Substitutions in an antibody Fv against glutaredoxin-S14

The target was the glutaredoxin domain of chloroplastic monothiol glutaredoxin-S14 from Arabidopsis thaliana.

Target sequence: KDTLEKLVNSEKVVLFMKGTRDFPMCGFSNTVVQILKNLNVPFEDVNILENEMLRQGLKEYSNWPTFPQLYIGGEFFGGCDITLEAFKTGELQEEVEKAMCS

Starting Fv, numbered sequentially along each chain: VH: QVQLVQSGAEVKKPGASVKVSCKASGYTFTDPNINWVRQAPRQGLEWMGMISPSSGETRYAQKFKDRVTMTRDTSTSTVYMELSSLRSEDTAVYYCARQLETPSAPFALDYWGQGTLVTVSS VL: DIVMTQTPLSLSVTPGQPASISCRSSESLTEGAALAFLYWYLHKPGQPPQLLIYLASYRASGVPDRFSGSGSGTDFTLKISRVEAEDVGVYYCMQNLEIPPTFGGGTKVEIK

Here is the predicted structure of the unmutated complex.
């Protein structure tokens, strides 16, 4: 919806997750947080456990059934598996740099 | 080398409180969360809660929520776990453990303190 | 809470022989991701617990290659290819997919 569009574009990097960056509530969410912290990436974290409509709406919006969900430059990048793989190959760093500098 | 050094053994009476310290060294104290885990005699390991040393935020296991308080002192790189209203079933070895901070090995409890025996007896 | 069930409760092993420990979770530890948030610890007498295996199958730093972990979903296994005297202790699996982290009941490994 319009609200989801606004939210995914609110910052250059937005992470929808279970819990918060300081207290992730699941291991998958924690993995993405630690990757972003390791890369020193500024990001906005949004705890979807506090809003069931947001949680369900994001599953439909991204066509991705699980959390975390990482958005870079307003575009869905992936969940934990995709983000971790991109971090290992260096592709995540490149995508973030493009978003920050574009 | 990463080390977590805990305070010494304590003997307490029922109804009292105990405060166990855990001093960290060999890494950046504020980055990883510290967890507390206990083991009663002839029992398994039981998670009690965790604390973020950077913010002081805590999460407690429901069983201990009303009796446990975890705090930290960043100037001494020390976390504390205080358990109040002690009962005989609180007799246990209490461990602090560091949550691994790397992206490739998240959520592991990689370094543990030596343990602190707390004995609750009348 | 996710319940972790370990079997057997104890093992008595001839030195140099293999050992196998099973851990089963009440819920899948691989929800929509390749990672399995399953960890193995060894608690030797007089020492704190020691991380052996993280994310089901990766050995922690300094852990000999005779230790291996495998499994996915709800069923996980720790294997010791050749048990040595220093491997004596109680082995625990732990899930840390969701708070609260929970442990299996432990498996005591002894030398015959």
């Amino acid at each position: 919806k319009d609200t989801l569009e606004k939210l995914v574009n609110s910052e250059k990097v937005v992470l929808f997750m279970k819990g918060t960056r300081d207290f992730p509530m699941c291991g998958f969410s924690n993995t993405v947080v630690q990757i972003l912290k390791n890369l020193n990436v500024p990001f906005e974290d949004v705890n979807i456990l506090e809003n069931e409509m947001l949680r369900q709406g994001l599953k439909e919006y991204s066509n991705w059934p699980t959390f975390p969900q990482l958005y870079i430059g307003g575009e869905f990048f992936g969940g934990c598996d995709i983000t971790l793989e991109a971090f290992k190959t260096g592709e995540l760093q490149e995508e973030v740099e493009k978003a920050m500098c574009s | 080398q990463v080390q977590l050094v805990q305070s010494g053994a304590e003997v307490k009476k029922p109804g009292a409180s105990v405060k166990v310290s855990c001093k960290a060294s060999g890494y950046t104290f504020t980055d990883p969360n510290i967890n507390w885990v206990r083991q009663a005699p002839r029992q398994g390991l039981e998670w009690m809660g965790m604390i973020s040393p950077s913010s002081g935020e805590t999460r407690y296991a429901q069983k201990f929520k009303d009796r446990v308080t975890m705090t930290r002192d960043t100037s001494t790189s020390t976390v504390y776990m205080e358990l109040s209203s002690l009962r005989s079933e609180d007799t246990a070895v209490y461990y602090c453990a560091r949550q691994l901070e790397t992206p490739s090995a998240p959520f592991a409890l990689d370094y543990w303190g030596q343990g602190t025996l707390v004995t609750v007896s009348s | 809470d996710i319940v972790m069930t370990q079997t057997p409760l104890s093992l008595s092993v001839t030195p140099g022989q293999p050992a196998s420990i099973s851990c089963r979770s009440s819920e899948s530890l691989t929800e929509g991701a390749a990672l399995a948030f399953l960890y193995w610890y060894l608690h030797k007498p007089g020492q704190p617990p020691q991380l052996l295996i993280y994310l089901a199958s990766y050995r922690a730093s300094g852990v000999p290659d005779r230790f291996s972990g495998s499994g996915s979903g709800t069923d996980f296994t720790l294997k010791i290819s050749r048990v040595e005297a220093e491997d004596v202790g109680v082995y625990y699996c732990m899930q840390n997919l969701e708070i609260p982290p929970t442990f299996g009941g432990g498996t005591k490994v002894e030398i015959k």

Nothing was measured; every structure and outcome described here is a computed prediction.

The first variant was heavy P106K/light E31Y. Heavy Pro106, in CDR-H3, had grazed target Asn30 and Thr31, while light Glu31, in CDR-L1, had rested against target Phe28. The predicted verdict was neutral, and the starting design remained the template. The variant could not be placed reliably on the target, leaving its contacts unknown.

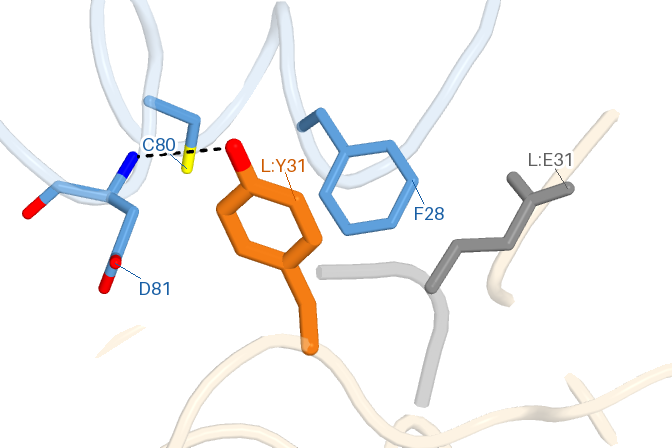
Light E31Y near target Phe28, Cys80 and Asp81, with the old binder laid onto the new pose, the old side chain gray, the new one orange and target residues blue. Throughout, dashed lines are the polar contacts of just the one model drawn; a bond that most other predictions lack is treated as absent in the text.

Heavy P106I/light T30S replaced the same proline, along with a CDR-L1 threonine that brushed target Phe28. In the modelled complex, this variant bound more favorably and became the template. Heavy Ile106 packed against Asn30, Thr31 and Gln34 on a target helix, while light Ser30 stayed marginal. The larger, branched isoleucine probably filled space that proline had left open, although neither substitution was tested alone.

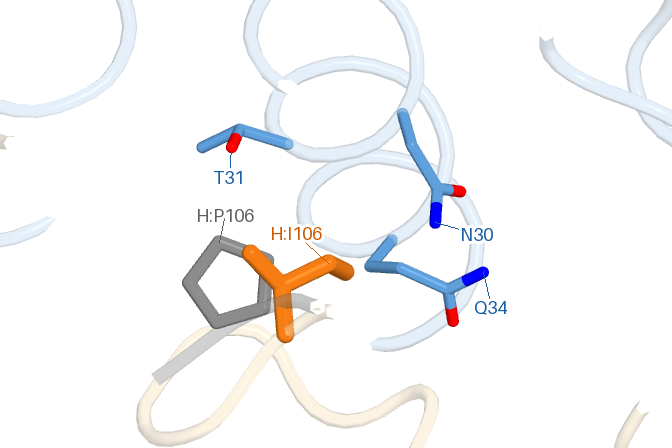
Heavy P106I with target Asn30, Thr31 and Gln34.

Heavy E57N/light L35F changed a CDR-H2 glutamate lying against target Phe23 and a CDR-L1 leucine contacting target Thr31 and Leu84. With these substitutions, the Fv was expected to bind less strongly, and both were dropped. No dependable pose emerged. A rigid ring may have fitted poorly in the leucine's place between two target helices, but either change could have been responsible.

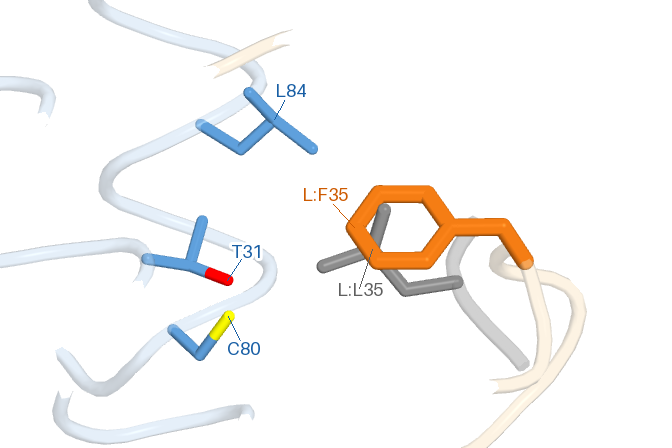
Light L35F with target Thr31, Cys80 and Leu84.

Light S30L enlarged the serine that just reached target Phe28. The computed verdict was a loss, so serine stayed. The pose was too uncertain to assign contacts. Since both threonine and serine had been accommodated, this position may prefer a small polar side chain to a bulky hydrophobic one.

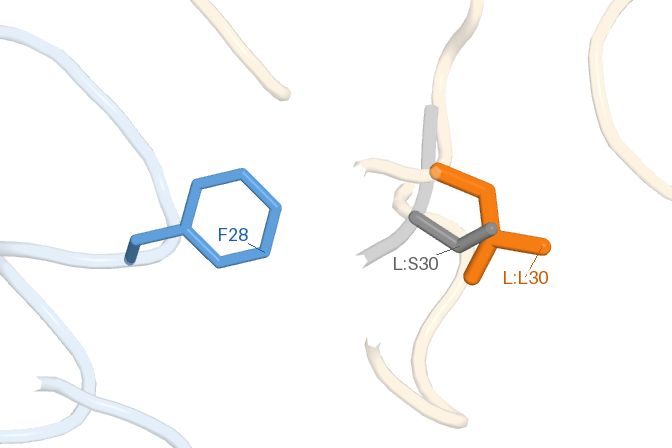
Light S30L beside target Phe28.

Heavy F107N removed a CDR-H3 ring that had covered target Cys26, Gly27 and Asn30. In the predicted complex, the variant bound more favorably than the template and replaced it. Heavy Asn107 gave up the ring's packing and formed a hydrogen bond with target Asn30. An amide can both donate and accept hydrogen bonds, which probably suited this polar spot near the start of the helix better than a phenyl group did.

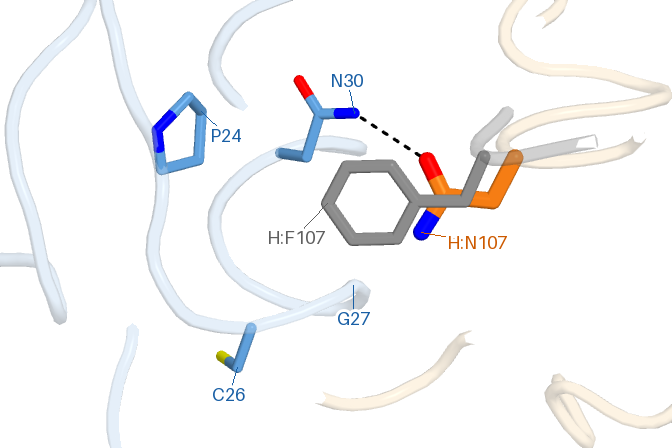
Heavy F107N with target Pro24, Cys26, Gly27 and Asn30.

Light F37I replaced a CDR-L1 ring seated against target Gly27 and Phe28. The altered Fv was predicted to bind far less strongly, and phenylalanine was retained. Without a trustworthy pose, the explanation rested on the old contacts. Glycine leaves the backbone exposed, and a flat ring could probably cover it and reach the neighboring aromatic in a way that the shorter, branched isoleucine could not.

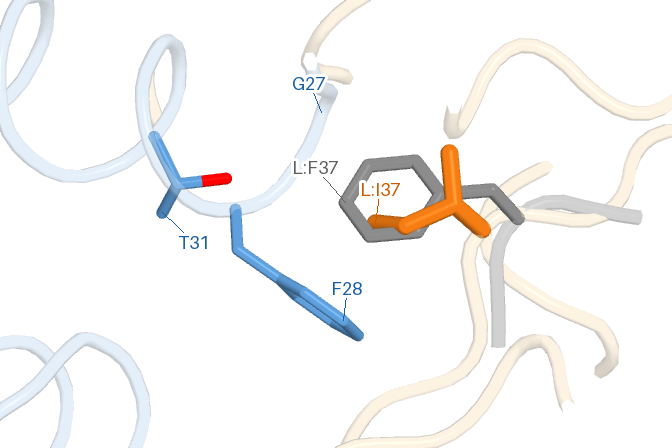
Light F37I with target Gly27, Phe28 and Thr31.

Light E31Y was then tried alone, again replacing the glutamate against target Phe28. The predicted verdict was neutral, and the template was unchanged. Light Tyr31 only skimmed that phenylalanine, so placing a second aromatic residue nearby apparently created no useful stacking.

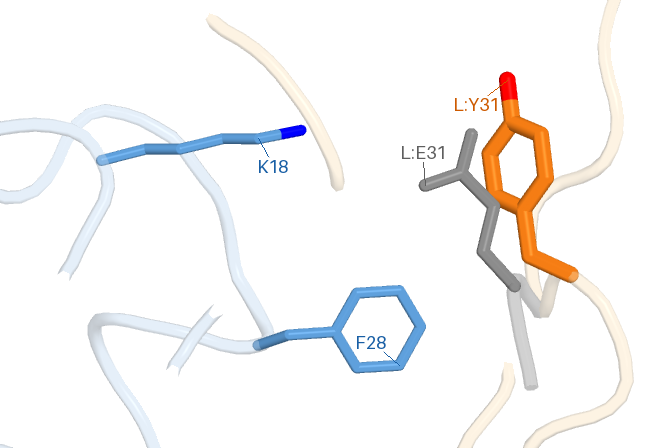
Light E31Y with target Lys18 and Phe28.

Heavy P103V changed the CDR-H3 proline that sat against target Gln34, Ile35 and Phe87. Modelled with the target, this variant bound more favorably and became the template. Heavy Val103 contacted the same residues, and elsewhere heavy Arg59 gained packing against target Met25. The local contacts did not explain the gain. Valine may have fitted this largely hydrophobic patch more closely, or removing proline's backbone constraint may have let the loop settle.

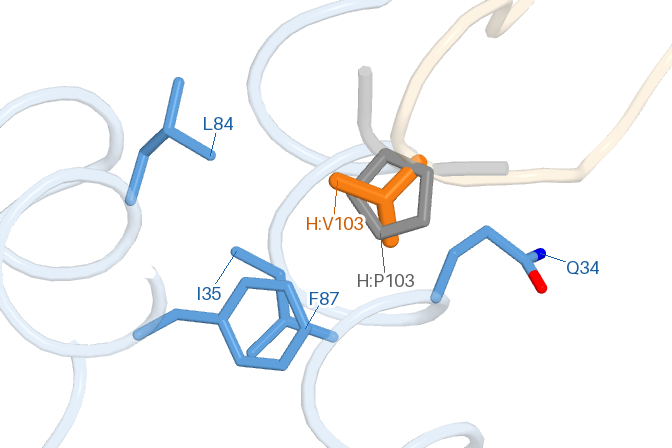
Heavy P103V with target Gln34, Ile35, Leu84 and Phe87.

Heavy R59M replaced the CDR-H2 arginine lying along Phe23 and Met25 in a target loop. The resulting Fv was expected to bind about as strongly, and arginine stayed. Methionine kept both contacts, suggesting that a long side chain mattered more here than charge. Hydrogen bonds appeared from heavy Ser52 and Ser54 to target Asp22 and from light Glu31 to target Thr66, while heavy Glu101 lost its bonds to target Asn30 and Gln34.

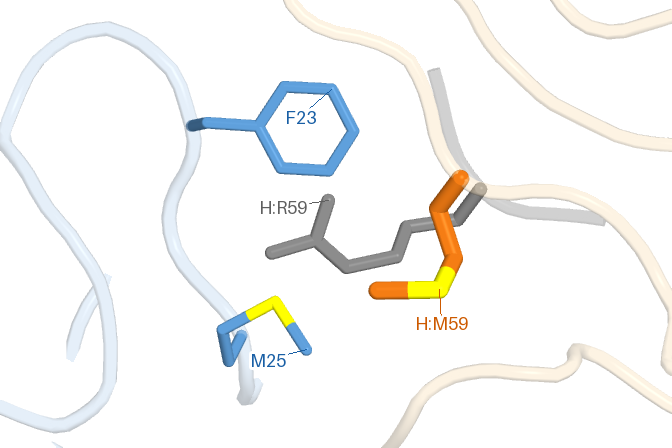
Heavy R59M with target Phe23 and Met25.

Heavy E101S shortened that CDR-H3 glutamate, which in the template hydrogen-bonded to target Asn30 and Gln34 and also packed against the latter. The computed verdict was neutral, and the substitution was not kept. Serine hardly reached target Gln34, and some packing on target Phe23 and Met25 disappeared, while light Glu31 gained contacts with target Thr66 and Asp81. Either these shifts balanced out or the original hydrogen bonds contributed little, as often happens when water competes for them.

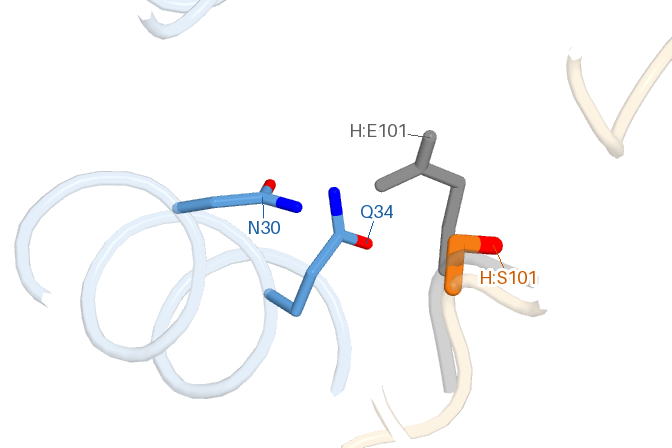
Heavy E101S with target Asn30 and Gln34.

Heavy T102S/light I99P changed a CDR-H3 threonine with no consistent target contact and a CDR-L3 isoleucine touching target Phe23 and Met25. In the modelled complex, the variant bound about as favorably as the template, which was retained. Heavy Ser102 remained unengaged, and light Pro99 kept only the contact with target Met25. Heavy Asn33 now met target Phe23, perhaps compensating, while heavy Glu101 lost its contacts.

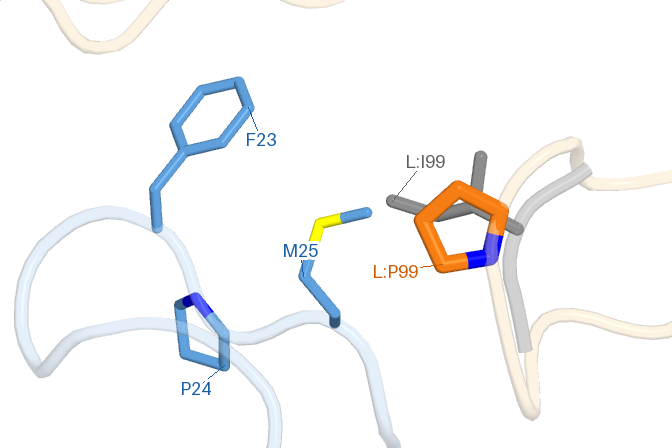
Light I99P with target Phe23, Pro24 and Met25.

Heavy E57L put a hydrophobic side chain in place of the glutamate against target Phe23. This Fv was predicted to bind about as strongly and was not carried forward. Leucine kept the contact, suggesting that the charge was dispensable. Light Ala33 gained packing against target Phe28 and Asp81, while heavy Ser52 lost touch with target Phe23 and heavy Glu101 lost its bond to target Gln34. This tolerance cast some suspicion on light L35F in the earlier pair, although asparagine at heavy 57 was never tested alone.

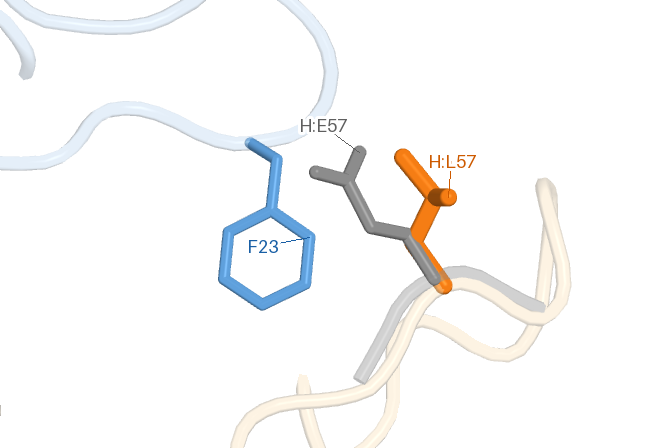
Heavy E57L beside target Phe23.

Heavy S55T/T102S altered residues in CDR-H2 and CDR-H3 that had no persistent contact with the target. The predicted verdict was neutral, and neither substitution was kept. Heavy Thr55 reached target Asp22, while heavy Ser102 again found no regular partner. Light Leu35 shifted from target Thr31 to Phe28, light Glu31 met target Asp81, and heavy Glu101 lost its hydrogen bonds. The contacts seemed to have been redistributed without net benefit.

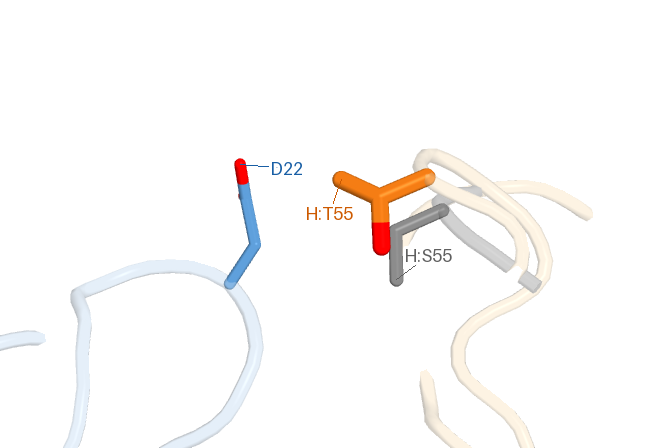
Heavy S55T beside target Asp22.

Light E31Q exchanged the glutamate on target Phe28 for its uncharged amide counterpart. In the computed complex, the variant bound about as favorably, leaving the template in place. Glutamine preserved the packing and added a hydrogen bond to target Thr66, while heavy Glu101 lost its bond to target Gln34. With glutamate, tyrosine and glutamine faring alike, light position 31 appeared permissive.

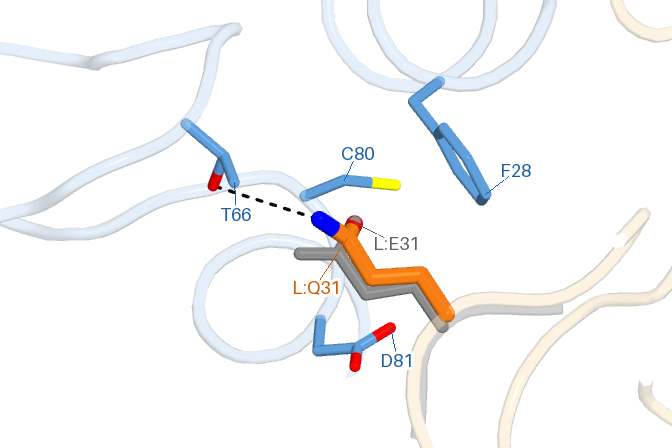
Light E31Q with target Phe28, Thr66, Cys80 and Asp81.

Heavy V103N/N107Q changed the valine against target Gln34, Ile35 and Phe87 and lengthened the asparagine bonded to target Asn30. With both substitutions, the Fv was expected to bind less strongly, and the pair was set aside. Heavy Gln107 kept the hydrogen bond and added packing, but heavy Asn103 made only glancing contact with the valine's patch. A polar group on that mostly hydrophobic surface was the likelier cause, although the changes came together and contacts also shifted elsewhere.

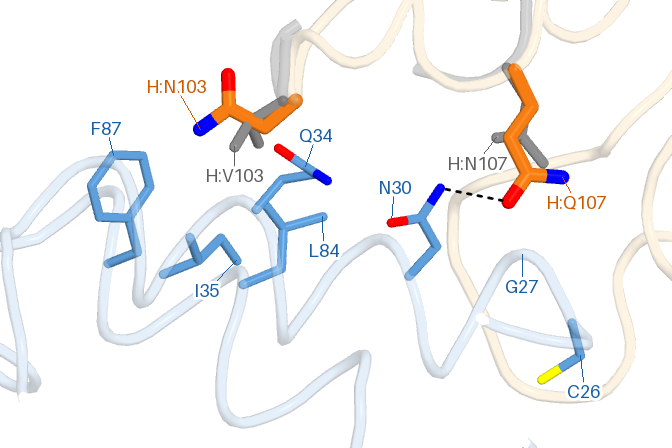
Heavy V103N/N107Q with target residues including Asn30, Gln34, Ile35 and Phe87.

Heavy V103Q replaced only the valine that contacted target Gln34, Ile35 and Phe87. The predicted verdict was a large loss, and valine stayed. Glutamine held on to target Phe87 alone. Heavy Arg59 and Glu101 also lost contacts, and new light-chain contacts with target Thr66 and Asp81 did not make up the difference. Together with the asparagine variant, this suggested that the patch needed a compact nonpolar side chain.

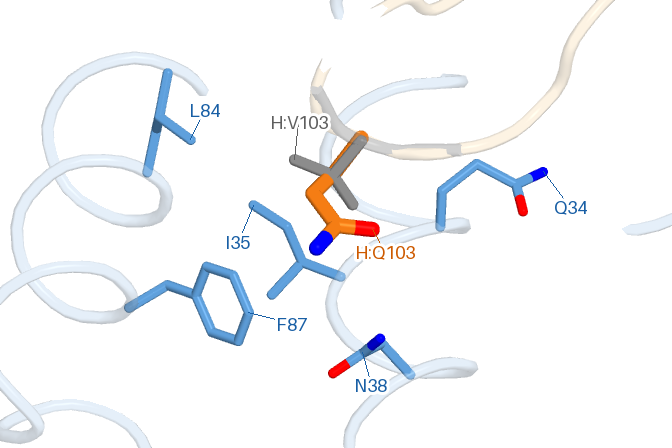
Heavy V103Q with target Gln34, Ile35, Asn38, Leu84 and Phe87.

The best design overall carried heavy P103V/P106I/F107N and light T30S. It was predicted to bind far more favorably than the starting Fv, with moderate confidence in the modelled interface.

Final sequence: VH: QVQLVQSGAEVKKPGASVKVSCKASGYTFTDPNINWVRQAPRQGLEWMGMISPSSGETRYAQKFKDRVTMTRDTSTSTVYMELSSLRSEDTAVYYCARQLETVSAINALDYWGQGTLVTVSS VL: DIVMTQTPLSLSVTPGQPASISCRSSESLSEGAALAFLYWYLHKPGQPPQLLIYLASYRASGVPDRFSGSGSGTDFTLKISRVEAEDVGVYYCMQNLEIPPTFGGGTKVEIK

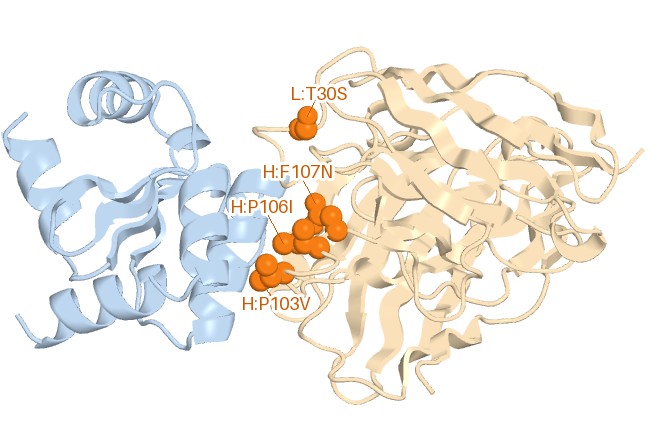
The whole final complex, with the target pale blue, the binder pale orange and the side chains that differ from the start as orange spheres.

The predictions favored a CDR-H3 matched to the changing chemistry along the target helix from Asn30 to Ile35. That meant a hydrogen-bonding amide at heavy 107 facing target Asn30, and a compact hydrophobic residue at heavy 103 against target Ile35 and nearby Phe87. Between them, isoleucine at heavy 106 supplied packing, though its benefit was seen only together with light T30S.

On the light chain, the favored design kept aromatic Phe37 over target Gly27 and Phe28, and aliphatic Leu35 against target Thr31 and Leu84. Light Leu97, which was never varied, contacted target Phe28 and formed a backbone-to-backbone hydrogen bond with target Gly27. Heavy Met50, Ser52, Glu57 and Arg59 joined light Ile99 around the target loop bearing Phe23 and Met25, where packing seemed to matter more than charge. The substitutions tried at heavy 55, 57, 59, 101 and 102 and at light 31 and 99 brought no predicted gain, even when new hydrogen bonds appeared.

The predictions argued most strongly against glutamine at heavy 103 and against trading the ring at light 37 for isoleucine. They also disfavored a bulky leucine at light 30, and the pairs heavy V103N/N107Q and heavy E57N/light L35F.